Side-chain swaps in a minibinder against acyl carrier protein

A conserved serine, which bears the phosphopantetheine arm in the cell, marked the site on the target, acyl carrier protein. Beside it lay a hydrophobic patch ringed by acidic side chains.

Target sequence: MSNIEERVKKVIAERLSVDEGEIKNESHFIDDLGADSLDLVELVMDLETEFDITIEDEQAEKITSVQSAIDQIEANIG

Starting minibinder, 84 residues: MSEEVRRVLLRWFSDEYFKAFAWLVRLEVRSFRRRGLEEGLARRVFEAIRDIVERRVRPRVRGEGELQEFLRAVRELIREEVAQ

Every structure here was a model, and every binding outcome a prediction drawn from it rather than a measurement.

At the start, binder helix 2 placed W23 and L24 on the patch around target L38, V41, V44 and M45. Its R26, R30 and R34 faced target D57, E58 and E61, while R55 and R56 of binder helix 3 faced target D36, D39 and E42. This was the first working design.

Variant 1. L24M replaced a leucine lying against target S37, L38 and V41, and R55K an arginine paired with target D36. Next to the working design, the variant was predicted to bind far worse. No reliable pose emerged, and although both swaps were conservative, their effects could not be separated.

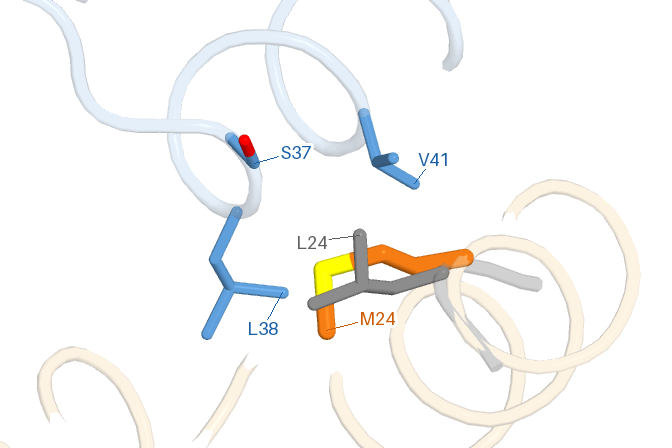
Binder swap L24M with target S37, L38 and V41, showing the old side chain in gray, the new in orange and target residues in blue. Throughout, dashed lines are the polar contacts of just the one model drawn; some don't hold up in repeat predictions, and the text doesn't count them.

Variant 2. R56V replaced an arginine that touched target L38 and formed salt bridges with D36, D39 and E42. Modelled in complex, the variant seemed a much weaker binder. The pose changed and the valine made no lasting contact, probably because a short, neutral side chain could neither reach nor offset that acidic cluster.

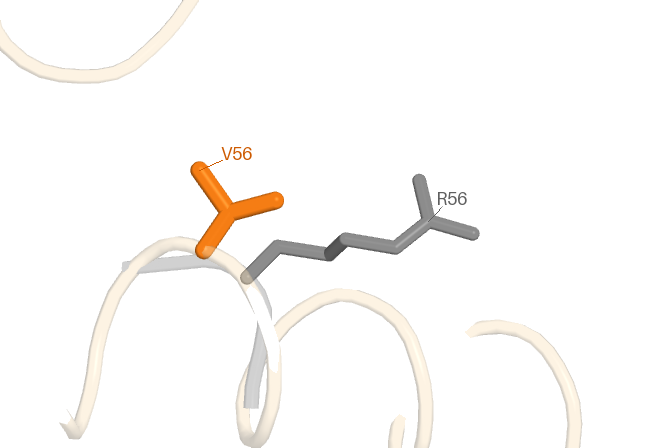
Close-up of binder swap R56V.

Variant 3. E28H altered a residue that grazed target S37, and R34E reversed a charge paired with target E61. The predicted interaction lost much of its strength, leaving no dependable pose. Repulsion between binder E34 and target E61 was a plausible cause, though neither swap was tested alone.

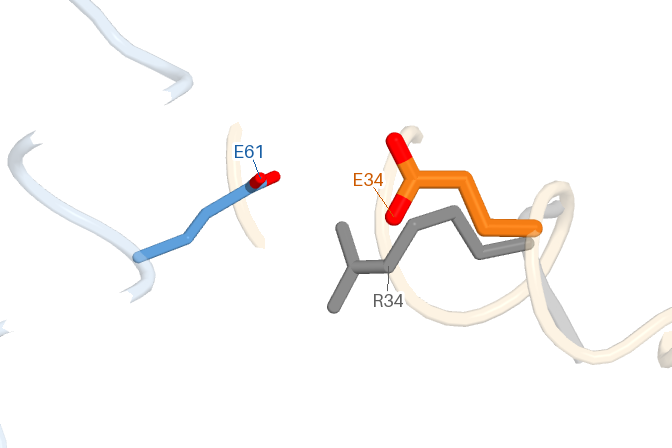
Binder swap R34E with target E61.

Variant 4. The swap was E16F, at a helix 2 glutamate that only brushed target M45. The result was a tighter predicted binder and became the working design. Binder F16 rested against target R15, E42 and M45, and binder Y17 gained contact with E42. The ring probably extended the nonpolar interface while removing a negative charge from acidic surroundings.

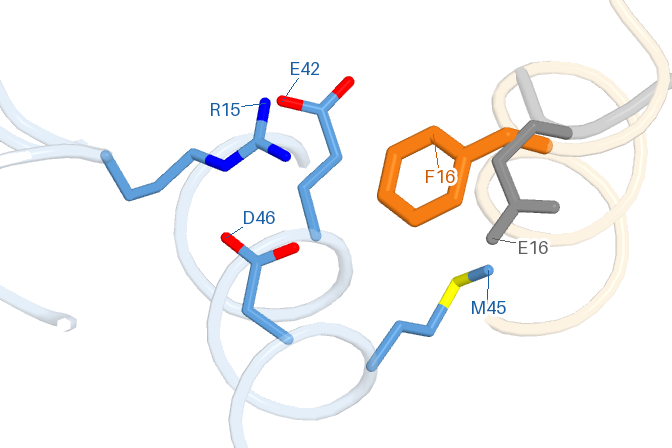
Binder swap E16F with target R15, E42, M45 and D46.

Variant 5. I52H replaced a helix 3 isoleucine in contact with target D36 and L38. The model returned severely impaired binding, with no trustworthy pose. A flat, polar ring may have fitted poorly where an aliphatic side chain had covered the target leucine.

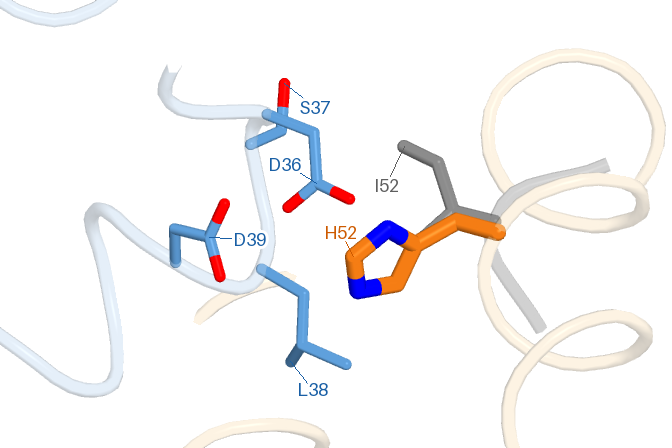
Binder swap I52H with target D36, S37, L38 and D39.

Variant 6. R26V and R34Y removed arginines salt-bridged to target D57 and E61, respectively. The predicted hold on the target was far looser. The binder could not be placed reliably, perhaps because it had lost two positive charges along the same acidic edge.

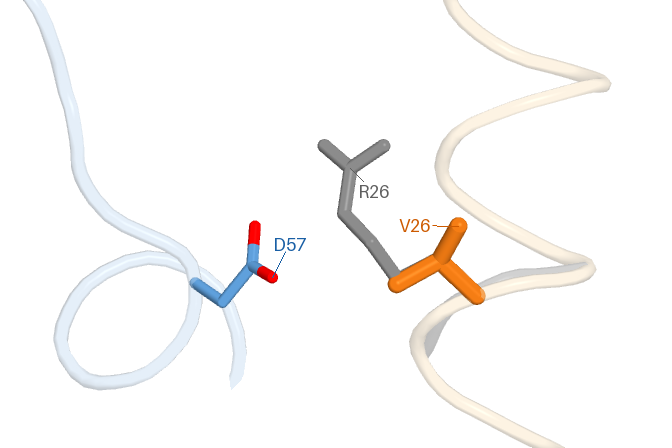
Binder swap R26V with target D57.

Variant 7. R26N alone changed the arginine that lay against target D57 and paired with its charge. Compared with the working design, the variant was predicted to bind far worse. Its pose was uncertain, but a short, neutral amide presumably could not replace the salt bridge.

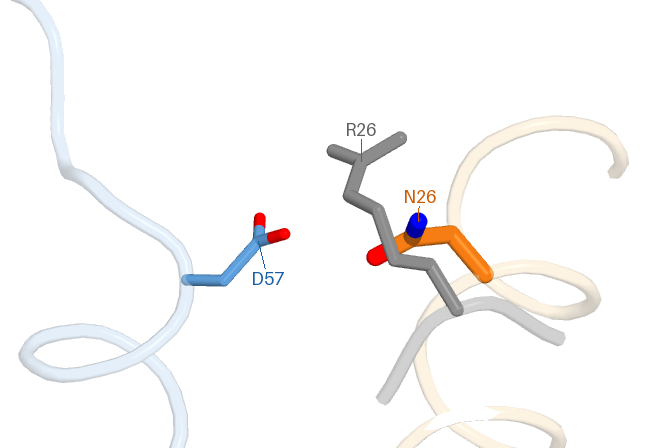
Binder swap R26N with target D57.

Variant 8. E28S changed the glutamate skimming target S37, and R30N an arginine that touched target D57 and bridged to E58 and E61. In the model, this appeared a much weaker binder, without a settled pose. The lost salt bridges were the likelier cause, although R30N was not isolated.

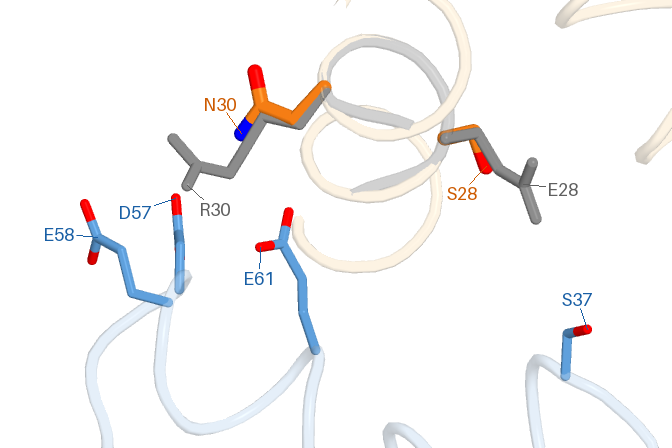
Binder swaps R30N and E28S with target S37, D57, E58 and E61.

Variant 9. R26Y put an aromatic ring in place of the arginine paired with target D57. The computed interaction weakened sharply against the working design, and no credible pose remained. Together with R26N, this suggested that neither bulk nor hydrogen-bonding ability could substitute for positive charge here.

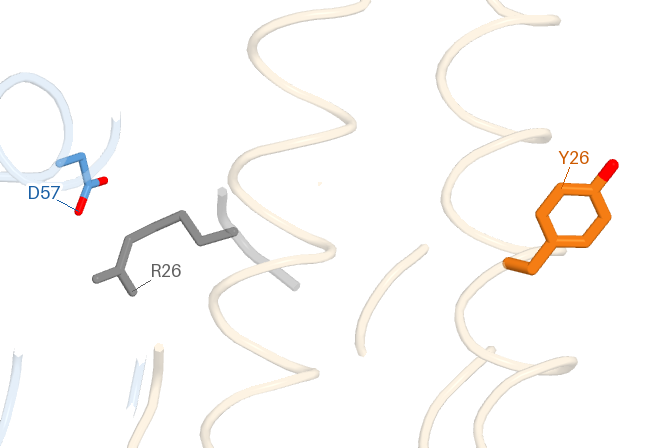
Binder swap R26Y with target D57.

Variant 10. A20L enlarged an alanine touching target M45, and F21M replaced a ring that now only grazed target L38. The result was a far looser predicted binder, with an unresolved pose. The branched leucine might have crowded the target helix, but neither swap could be singled out.

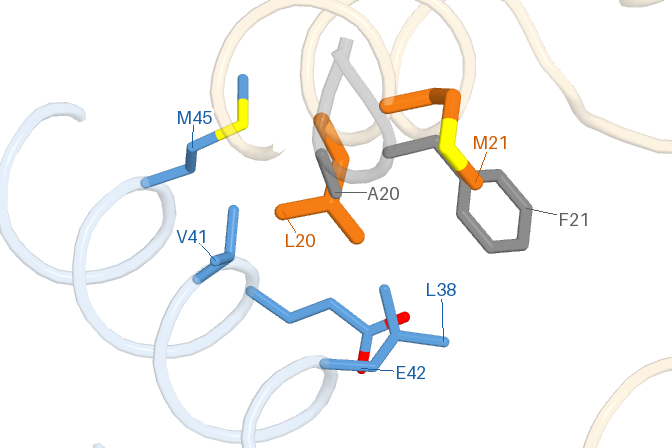
Binder swaps A20L and F21M with target L38, V41, E42 and M45.

Variant 11. W23I replaced the tryptophan that contacted target V41, V44, M45, E48, I55 and A60 and hydrogen-bonded to D57. L24F enlarged its neighbour over target S37, L38 and V41. Modelling indicated greatly impaired binding and gave no reliable arrangement. Shrinking one central side chain while expanding the next probably spoiled the fit, even though both stayed hydrophobic.

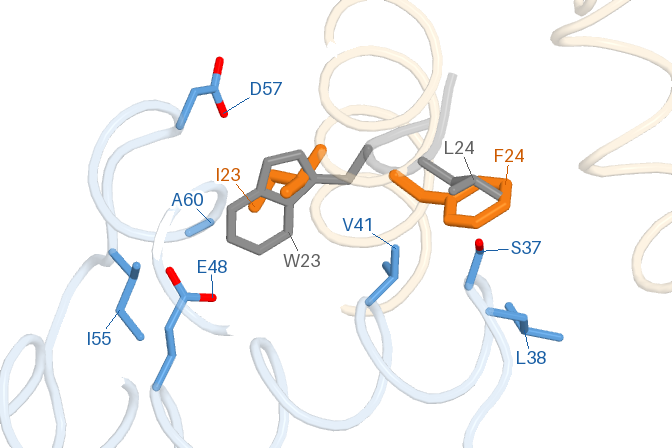
Binder swaps W23I and L24F with target S37, L38, V41, E48, I55, D57 and A60.

Variant 12. W23Y exchanged the same tryptophan, spanning the patch from target V41 to A60, for a smaller aromatic residue. The predicted grip was much looser, and the pose indeterminate. Tyrosine likely could not reproduce the indole's broad surface or its hydrogen-bond geometry.

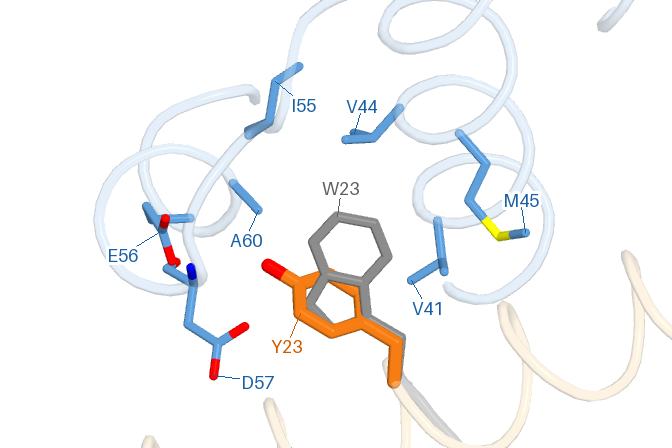
Binder swap W23Y with target V41, V44, M45, I55, E56, D57 and A60.

Variant 13. A20K lengthened the alanine beside target M45, and W23M put a flexible chain in the tryptophan's pocket. Next to the working design, the variant was predicted to bind worse. Binder K20 touched target V41, E42 and M45 and formed a salt bridge with E42, while binder M23 kept only target V41, V44 and M45. Binder F16 lost target R15 and E42, and binder Y17 also lost E42. The new ion pair apparently did not make up for these losses.

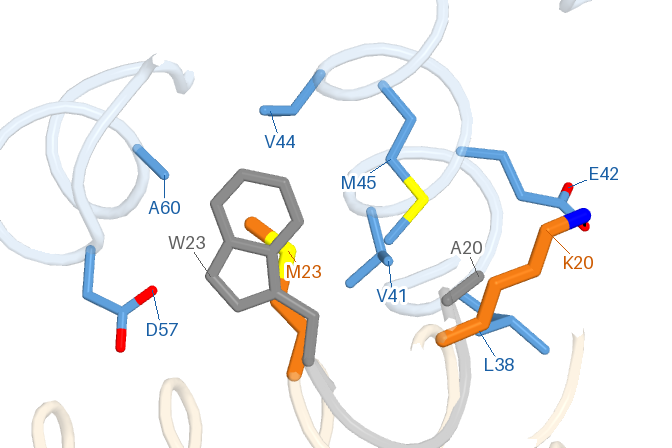
Binder swaps W23M and A20K with target L38, V41, E42, V44, M45, D57 and A60.

Variant 14. A20W placed a large ring where alanine met target M45, and R34Y removed the charge paired with target E61. The modelled variant seemed a far weaker binder and had no convincing pose. Crowding, the missing salt bridge or both could have been responsible.

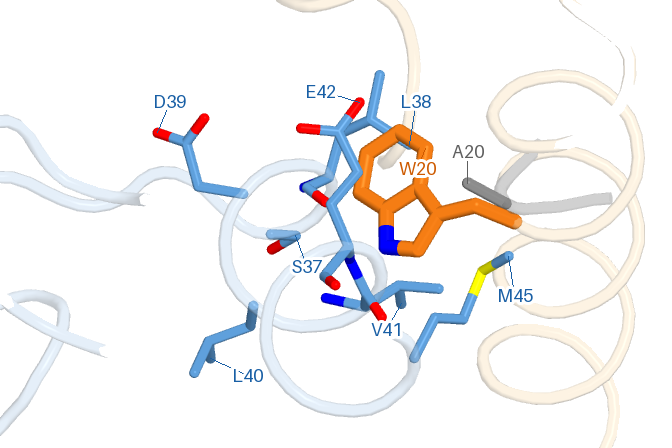
Binder swap A20W with target S37, L38, D39, L40, V41, E42 and M45.

Variant 15. R34K substituted lysine for the arginine bridging to target E61. The predicted interaction kept about the same strength, and the swap was not carried forward. Lysine preserved the salt bridge, although binder L27 lost its contact with E61. Charge therefore seemed to matter more here than arginine's particular shape.

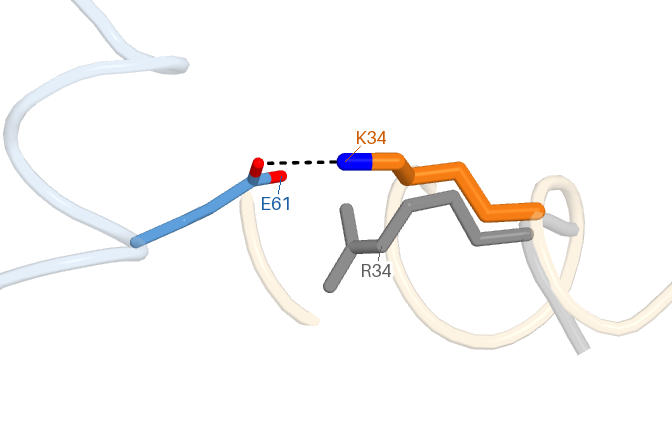
Binder swap R34K with target E61.

Variant 16. F21L trimmed the ring brushing target L38, and V29I enlarged a helix 2 residue with no consistent target contact. The result was a tighter predicted binder, and both swaps joined E16F in the working design. Binder L21 still only grazed L38, binder I29 made no regular contact, and binder R26 stopped lying against target D57 but kept the salt bridge. These contacts did not explain the gain.

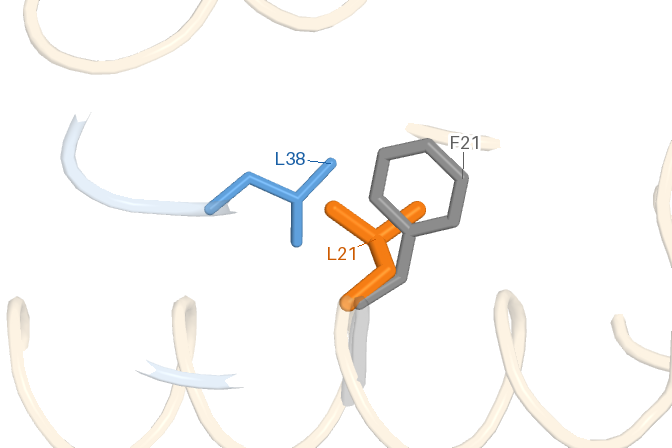
Binder swap F21L with target L38.

Variant 17. R26A removed the charge paired with target D57, and R55E reversed the one paired with target D36. The model reported heavily impaired binding, with no dependable pose. Losing attraction at one edge of the site while adding repulsion at another probably contributed, in unknown shares.

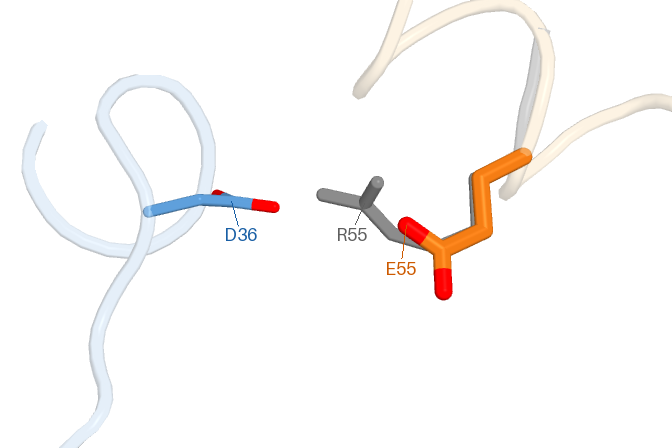
Binder swap R55E with target D36.

Variant 18. Y17E replaced a helix 2 tyrosine resting against target E42. The predicted hold was tighter, and the swap was kept. Binder E17 sat near the like charge of E42, and binder R56 lost its bridge to target D36, but binder F13 and A20 gained contacts with target L38 and E42, respectively. A small repositioning may have outweighed the costs, since the glutamate's own contact did not explain the result.

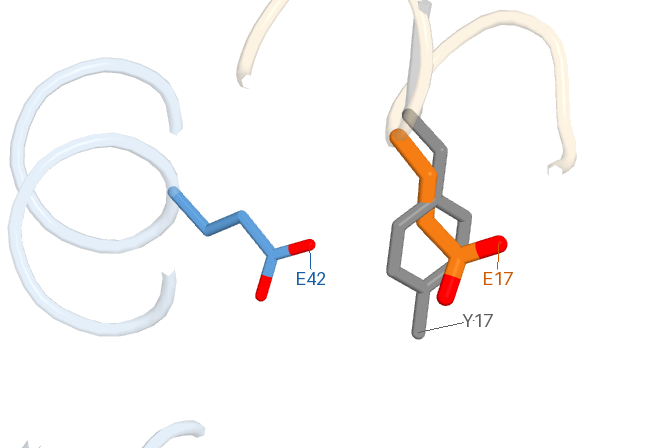
Binder swap Y17E with target E42.

The best design of the series was variant 18, which carried E16F, Y17E, F21L and V29I and was predicted to bind far better than the start, with a confidently modelled interface.

Final sequence: MSEEVRRVLLRWFSDFEFKALAWLVRLEIRSFRRRGLEEGLARRVFEAIRDIVERRVRPRVRGEGELQEFLRAVRELIREEVAQ

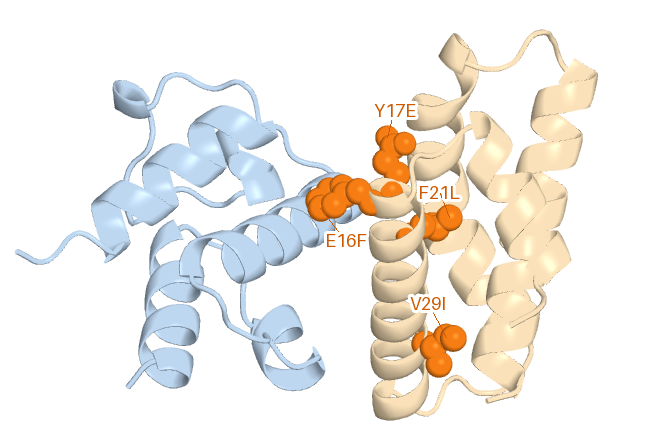
The final complex, with the target in pale blue, the binder in pale orange and side chains that differ from the start as orange spheres.

Against this target, the predictions favored a closely fitted hydrophobic centre with a positively charged rim. The centre called for binder W23 in the pocket lined by target V41, V44, M45, I55 and A60, with aliphatic L24 and I52 of the binder near target S37. Phenylalanine at binder position 16 extended the interface over target M45. The best designs kept a small alanine at binder position 20, though larger residues were only tried alongside other swaps.

At the rim, the predictions favored binder R26 near target D57, R30 and either arginine or lysine at binder position 34 facing target E61, and binder R55 and R56 facing target D36, D39 and E42. Single swaps supported this most directly for R26 and R56. Binder E17 and the L21 and I29 pair were also favored, for less clear reasons. The changes to avoid, by these predictions, were shrinking the tryptophan, putting a polar ring at binder position 52, and removing or reversing the rim's positive charges.